# Editing a minibinder against an NADPH-dependent FMN reductase

Target, NADPH-dependent FMN reductase from Candidatus Saccharibacteria: MKIAVIVGSLRNGSYNHVLAHALVERLPAGSEVEWLKLTEIPFVNEDLEAEVPEVVQLAAQQVAEADGLLIVSPEYNRGIPAVTKNIVDWLSRPSTGHPLKGKPVAIAGISSGPIKTMVMQSQLRPVLAHTQAVVLTAPVIALTIGDDNMTASGGVSDVTARHLDAYIAAFMVHVERYTERV

Starting binder: RRRIDEDDLQDFMQQAMRFLENYYDEYRGDGDDDDDDDFNVLYYDEDEDAFLAYDDDGDYIEIRRERR

Predicted structure:
């Protein structure tokens, strides 16, 4: 089973990188993980589609070859961060081969606000649905950076750990459901 | 029992966000600076058909979906 991962933050040490690693660590033994690298991906620009940049081609290929996609993103200004939206926009273009069509996808996020990443997730779900991705409807998980729930070094509370376990278990069922063809 | 569909989930997510905003406004307005009231994990549990908001000790509040 191959899982592609998008972390919607460019900086090293982001709590969303920490969350993404915590989720990936809970994948079944033998799972293959492909981390998309967003740092050199240009903004979507139709002038670029005549000759799609190699970094965009690689990202599209990683998603096309994956059995499932995990998107872990912060929330900026009650919305989808620019880097998160940009990679999804690239993956929606005909020039990248529509790799999101039929793709099982799950969303998670951690932020410092009391609403967590709920606004980002509520906005991203219809975006992904429009690309014909198959987004995991339930469960939903959203986290706040708290004193004990998740540390910069990757420590998690027992409560957080149990919910990450349940979330990944549900994600894997979702992926298997849409990859049981052939 | 029916699985929540995406339209109903979107409505419920908005309900849950409104609930949490009201909850924090009410308790923050008391002048209490106690971070122990913060819920760091929000989780929609399909079997319960509820959002569960947990603190780090595992105590939680339950936000149930309003029926139409």
């Amino acid at each position: 089973m191959k899982i592609a991962v998008i972390v919607g933050s460019l900086r090293n040490g982001s709590y969303n990188h920490v969350l993404a690693h915590a989720l990936v660590e809970r994948l079944p033994a033998g799972s293959e993980v492909e981390w998309l690298k967003l740092t050199e991906i240009p903004f979507v620009n139709e002038d670029l589609e005549a000759e799609v940049p190699e970094v965009v081609q690689l990202a599209a290929q990683q998603v096309a070859e994956a059995d499932g996609l995990l998107i872990v993103s912060p929330e900026y200004n009650r919305g989808i961060p620019a880097v998160t939206k940009n990679i999804v926009d690239w993956l929606s273009r005909p020039s990248t081969g529509h790799p999101l069509k039929g793709k099982p996808v799950a969303i998670a996020g951690i932020s410092s606000g009391p609403i967590k990443t709920m606004v980002m997730q509520s906005q991203l779900r219809p975006v992904l649905a429009h690309t014909q991705a198959v987004v995991l409807t339930a469960p939903v998980i959203a986290l706040t950076i708290g004193d004990d729930n998740m540390t910069a070094s990757g420590g998690v509370s027992d409560v957080t750990a149990r919910h990450l376990d349940a979330y990944i278990a549900a994600f894997m069922v979702h992926v298997e459901r849409y990859t049981e063809r052939v | 029992r029916r699985r929540i569909d995406e339209d109903d989930l979107q409505d419920f997510m908005q309900q849950a966000m409104r609930f949490l905003e009201n909850y924090y406004d009410e308790y923050r307005g008391d002048g209490d600076d106690d971070d122990d009231d913060d819920f760091n994990v929000l989780y929609y549990d399909e079997d319960e058909d509820a959002f569960l908001a947990y603190d780090d000790d595992g105590d939680y509040i339950e936000i149930r979906r309003e029926r139409r």

The site on the target comprised a strand from Val140 to Thr144, flanked by a loop and helix from Pro114 to Pro126 and by a helix bearing His163. The 68-residue binder paired its first strand with the target strand, laid its helix across target Met118, and made further contacts through its second strand. All structures and binding outcomes here were computed, not measured.

Each mutant was made from, and compared with, the best design so far, called the incumbent. Edits always refer to the binder, and residues numbered above 68 belong to the target.

## The paired strand and its surroundings

Leu20Phe/Tyr44Arg/Asp55Asn greatly reduced predicted binding. Binder Tyr44 had rested against target Ala138 and Val140 and formed a backbone hydrogen bond with Val140, whereas Leu20 and Asp55 only grazed the target. A charged arginine may have suited that nonpolar patch poorly, but the mutant could not be placed reliably, so its contacts were unknown.

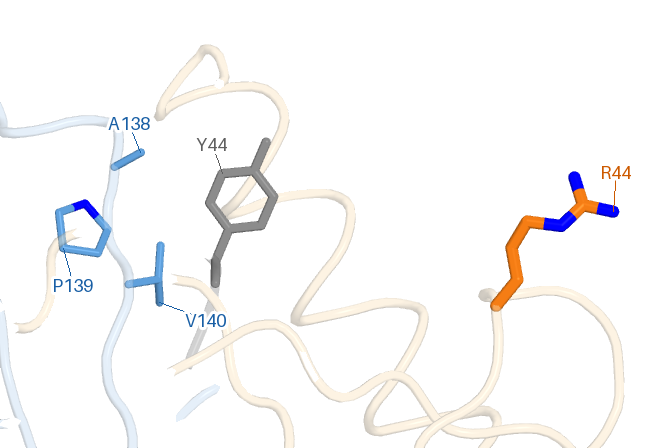
Tyr44Arg laid onto the incumbent's pose near target Ala138, Pro139 and Val140, with the old side chain gray, the new one orange and target residues blue. Only one of the repeated predictions is pictured each time, with dashes for its possible hydrogen bonds; the text goes by what most predictions agree on, which may be fewer bonds.

With Leu9Phe/Val41Tyr/Tyr54Phe, the binder was far less likely to bind, by the model. Binder Leu9 had fitted against target Arg125, Thr137 and Val140, Val41 against Leu143, Thr160 and His163, and Tyr54 against Val159 and His163. No dependable complex emerged. Crowding by the new rings at 9 and 41 was plausible, although the lost hydroxyl at 54 could also have mattered.

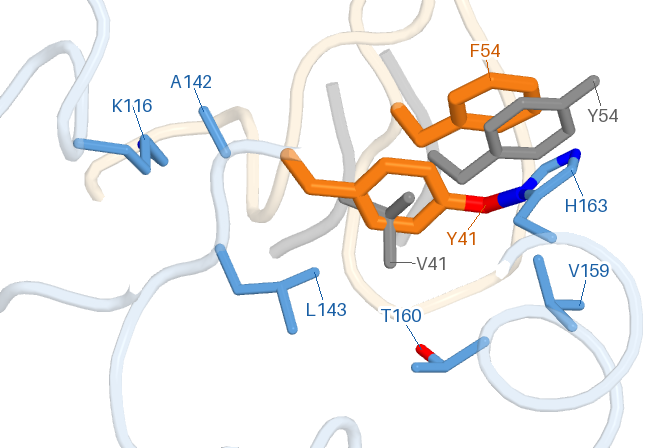
Val41Tyr and Tyr54Phe with target Leu143, Val159, Thr160 and His163.

Predicted affinity decreased with Ile4Leu/Asn40Tyr. Binder residue 4 brushed target Thr137 in either form. Tyr40 kept the asparagine's backbone bond to target Thr144 and its contact with Asn149, and added packing against Thr144 and Gly146. These contacts did not explain the decline.

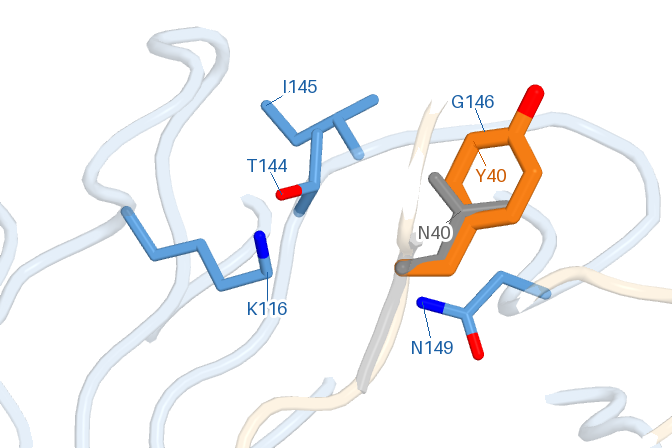
Asn40Tyr beside target Thr144, Gly146 and Asn149.

## The binder helix

Met17Ile/Asp36Val improved predicted binding, and this mutant became the incumbent. Binder Ile17 covered the same hydrophobic patch as methionine, target Ile115, Met118 and Val119, while residue 36 made no lasting contact before or after. Elsewhere, binder Gln14 gained a hydrogen bond to target Ser122, Met13 reached Arg125 and Asn40 packed against Thr144, although Gln10 lost its packing with Ser122 and Val41 with Leu143. The less flexible isoleucine may have seated the helix better, but neither edit was tested alone.

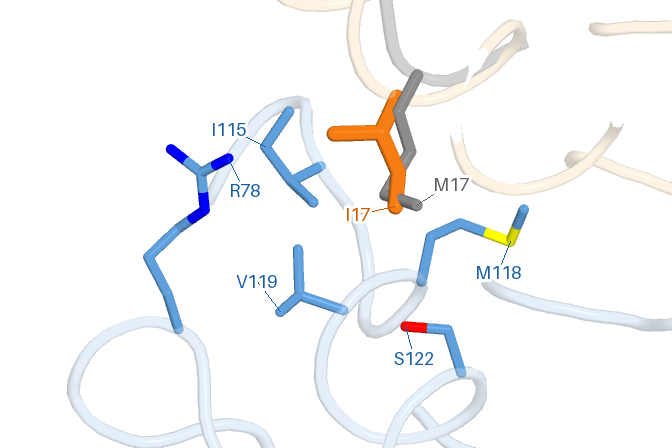
Met17Ile facing target Ile115, Met118 and Val119.

The modelled interface deteriorated sharply with Glu6Asp/Ile17Leu/Tyr54Asn. Shortening binder Glu6 exchanged its salt bridge to target Arg125 for a hydrogen bond to Thr137. Leu17 retained isoleucine's partners. Asn54 still touched target Val159, but offered His163 a hydrogen bond in place of aromatic packing. The lost charge pair and ring seemed likelier causes than the leucine.

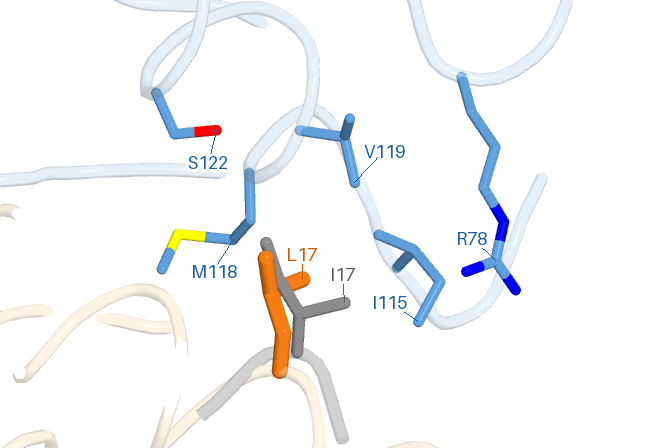
Ile17Leu among target Ile115, Met118, Val119 and Ser122.

Tyr23Arg/Asp38Arg left predicted binding essentially unchanged and was not carried forward. Neither binder position engaged the target steadily, with old or new side chains, which probably explained the tolerance for added positive charge. A new hydrogen bond from binder Asn40 to target Asn149 brought no evident benefit.

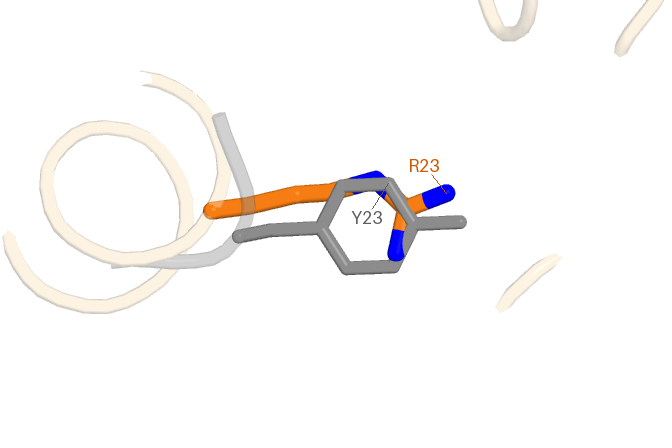
Tyr23Arg, with no target residue near enough to draw.

## Where helix and strands meet the target

Val41Trp/Leu42Tyr lowered predicted affinity. Binder Trp41 kept valine's contacts with target Thr160 and His163, reached Ile141 and Leu143, and hydrogen-bonded to Thr160. Tyr42 kept leucine's contacts, adding target Ile115 and a bond to the Pro114 backbone. In the binder helix, however, contacts shifted: Gln10 lost its bond to target Ser122, Met13 left Arg125, and Glu21 left Ile115. The bulkier strand may have gained its contacts at the expense of the helix's fit.

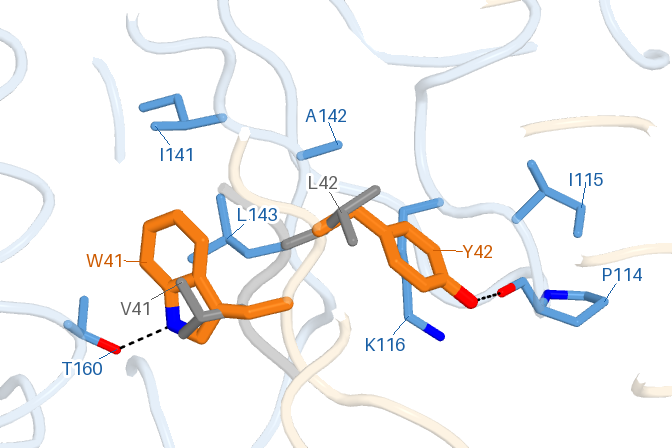
Val41Trp and Leu42Tyr with target Pro114, Ile115, Ile141, Leu143 and Thr160.

The model judged Met13Gln/Leu42Val much less likely to bind. Binder Met13 had spanned target Met118, Gln121, Ser122 and Arg125. Glutamine formed hydrogen bonds to Arg125 and the Met118 backbone but packed only against Met118. Val42 preserved the backbone bond to target Ala142 while losing leucine's packing there, and binder Glu6 lost its salt bridge. The new polar bonds apparently could not make up for these losses.

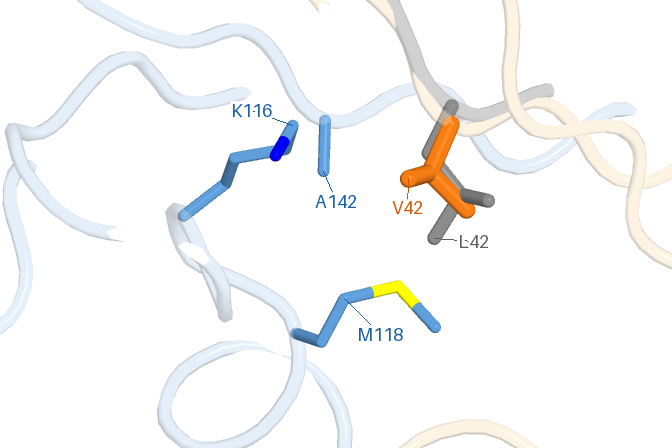
Leu42Val next to target Lys116, Met118 and Ala142.

For Phe39Gln/Tyr44Met/Tyr54Asn, predicted affinity fell steeply. The edits removed the binder rings lying on target Ala138 and Val140 and on Val159 and His163, along with that of Phe39, whose backbone had bonded to target Lys116. The mutant's position was too uncertain to read new contacts. Tyr54Asn had now appeared in two large declines, suggesting, without proving, that this ring mattered.

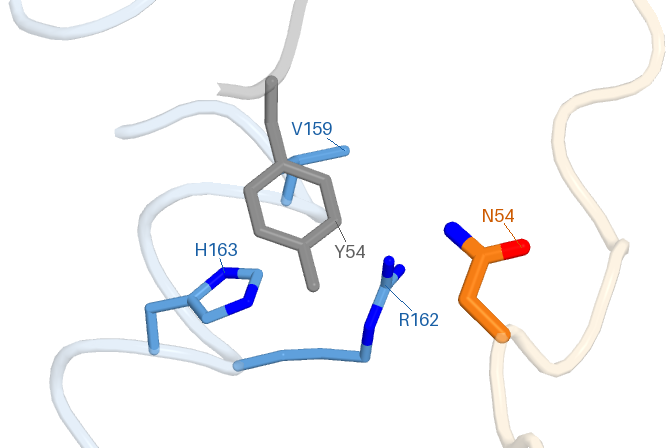
Tyr54Asn superimposed on the incumbent's pose near target Val159, Arg162 and His163.

Ile4Met/Gln10Pro/Met13Thr reduced predicted binding severely. Binder Ile4 had been peripheral, but Gln10 had bonded to the backbone of target Ser122 and Met13 had lain along the same target helix. The model found no trustworthy arrangement for the mutant. Proline probably disturbed the binder helix, and threonine may have been too short to replace methionine.

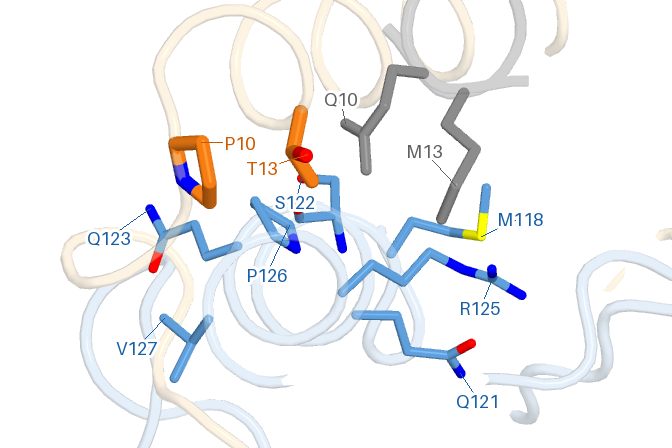
Gln10Pro and Met13Thr overlaid on the incumbent's pose by target Met118, Gln121, Ser122 and Arg125.

Ile17Glu/Phe39Met/Asp55Glu made the modelled interface deteriorate. Binder Glu17 formed a salt bridge with target Arg78 and still touched Ile115 and Val119, but lost Met118, while binder Gln14 lost its bond to Ser122. Met39 retained the backbone bond to target Lys116, and residue 55 remained marginal. Placing a charge on a hydrophobic patch may have cost more than the salt bridge returned.

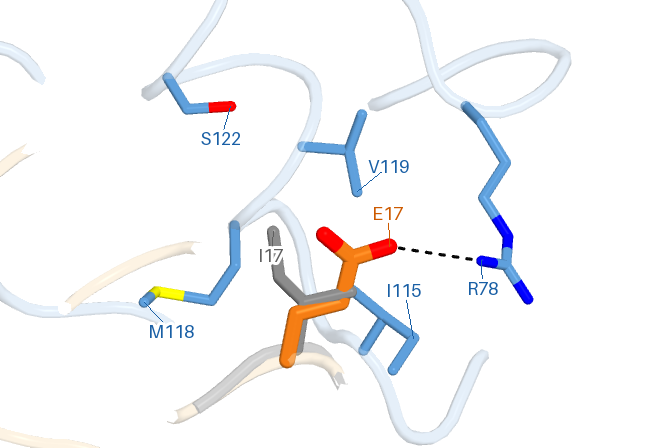
Ile17Glu with target Arg78, Ile115, Met118 and Val119.

Predicted affinity increased with Tyr43Trp/Ala53Leu/Glu66Ile, and all three edits passed into the incumbent. Binder Trp43 kept tyrosine's contacts with target Pro139, Ile141, His163 and Tyr167 and extended to Ala166. Leu53 reached target Lys116, where alanine had made no stable contact, and binder Val41 regained Leu143. Residue 66 stayed out of the interface. Added nonpolar surface at 43, 53 or both was the likely cause.

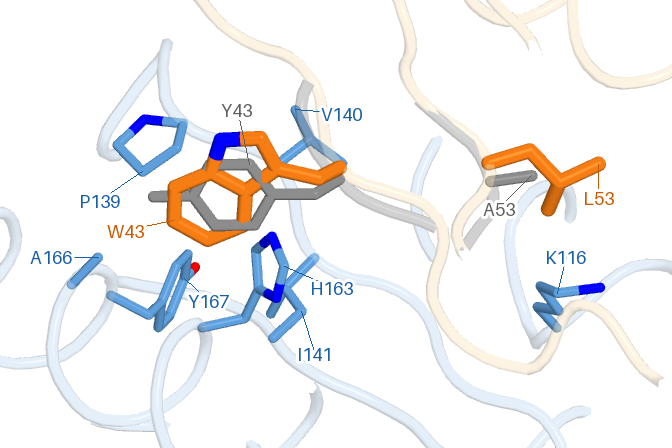
Tyr43Trp and Ala53Leu with target Lys116, Pro139, Ile141, His163, Ala166 and Tyr167.

## The loops at the rim

Asp37Ser/Asn40Pro/Asp56Pro was about as likely to bind as the incumbent, by the model, and was set aside. Binder Ser37 newly skimmed target Ile145 and Gly146, and Pro56 settled against Asp148, which aspartate had only grazed. Pro40 kept the backbone bond to target Thr144, presumably through its carbonyl, since proline has no amide hydrogen. Packing was lost between binder 40 and target Thr144, Leu42 and Ala142, and Leu53 and Lys116, without evident net cost.

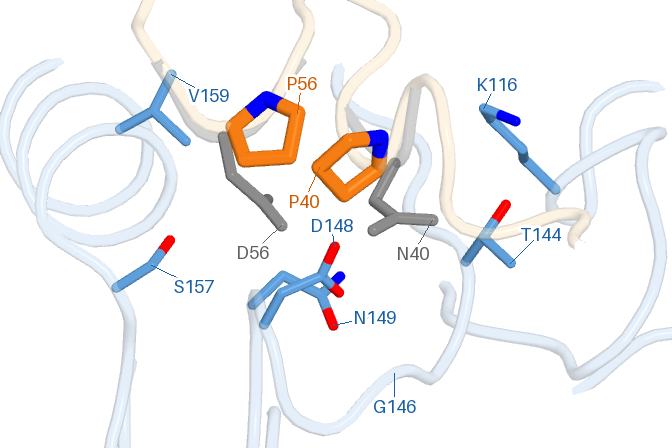
Asn40Pro and Asp56Pro near target Thr144, Asp148 and Asn149.

Predicted binding held roughly steady with Phe39Tyr/Asn40Pro/Asp57Glu, so the incumbent stayed. Binder Tyr39 and Pro40 preserved their backbone bonds to target Lys116 and Thr144, and residue 57 still scarcely met Val159. Contacts made through the main chain probably left some freedom in the side chains.

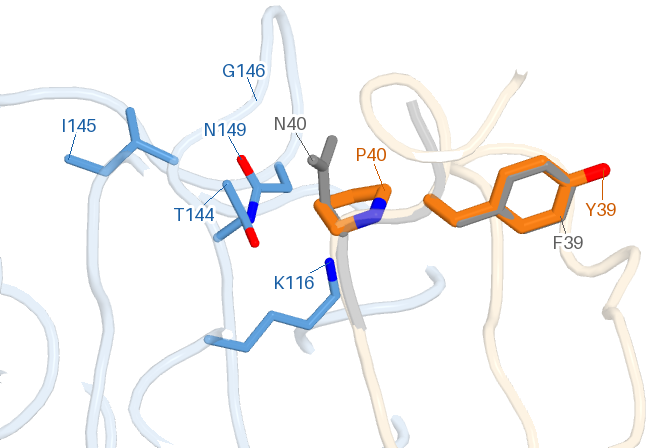
Phe39Tyr and Asn40Pro beside target Lys116, Thr144 and Asn149.

Arg3Leu/Asp56Pro made no clear difference to predicted affinity and was not kept. Binder residue 3 had no persistent partner in either form. Pro56 again lay against target Asp148, while binder Asn40 lost its packing with Thr144. Removing an acid near target Asp148 thus gave no visible advantage in either mutant that did so.

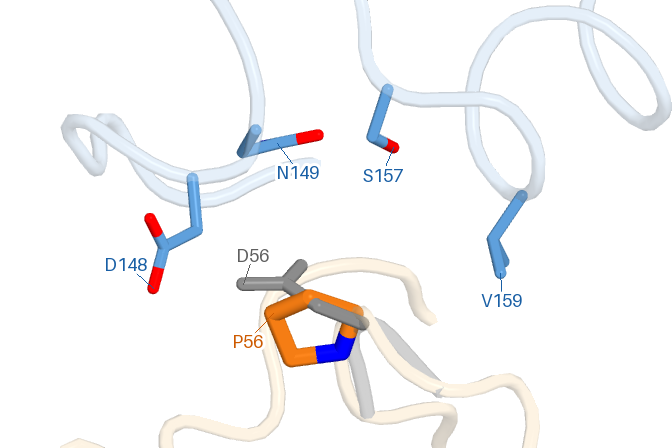
Asp56Pro with target Asp148, Asn149, Ser157 and Val159.

## The whole interface

The best design carried Met17Ile/Asp36Val/Tyr43Trp/Ala53Leu/Glu66Ile. Its predicted binding was improved over the start, and its interface was modelled with confidence.

Its sequence: RRRIDEDDLQDFMQQAIRFLENYYDEYRGDGDDDDVDDFNVLWYDEDEDAFLLYDDDGDYIEIRRIRR

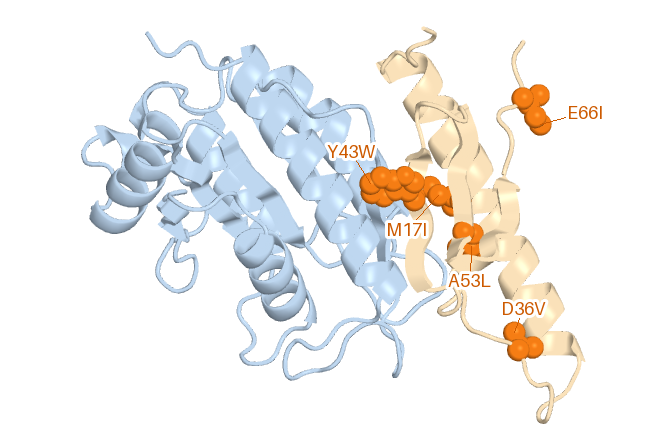
The final complex, with the target pale blue, the binder pale orange and side chains that differ from the start as orange spheres.

The predictions favored a binder strand paired through residues 40, 42 and 44 with target Thr144, Ala142 and Val140. They preferred a compact Val41, a medium-sized aliphatic Leu42, a broad aromatic at 43 reaching target Ala166, and tyrosines at 44 and 54, with Leu53 against target Lys116. On the binder helix, they favored Glu6 within reach of target Arg125, glutamines at 10 and 14 bonding to Ser122, and nonpolar Leu9, Met13 and Ile17, the last two covering target Met118. Because edits came in groups, each preference remained an inference.

The changes to avoid, by the model, were aromatic bulk at binder 41 and 42, polar or charged residues at 13 and 17, proline within the helix, and loss of the rings at 44 and 54. Peripheral binder positions such as 3, 23, 38 and 56 tolerated substitution. Extra contacts alone did not raise predicted affinity, and the predictions favored adding them while the helix and paired strand both stayed seated.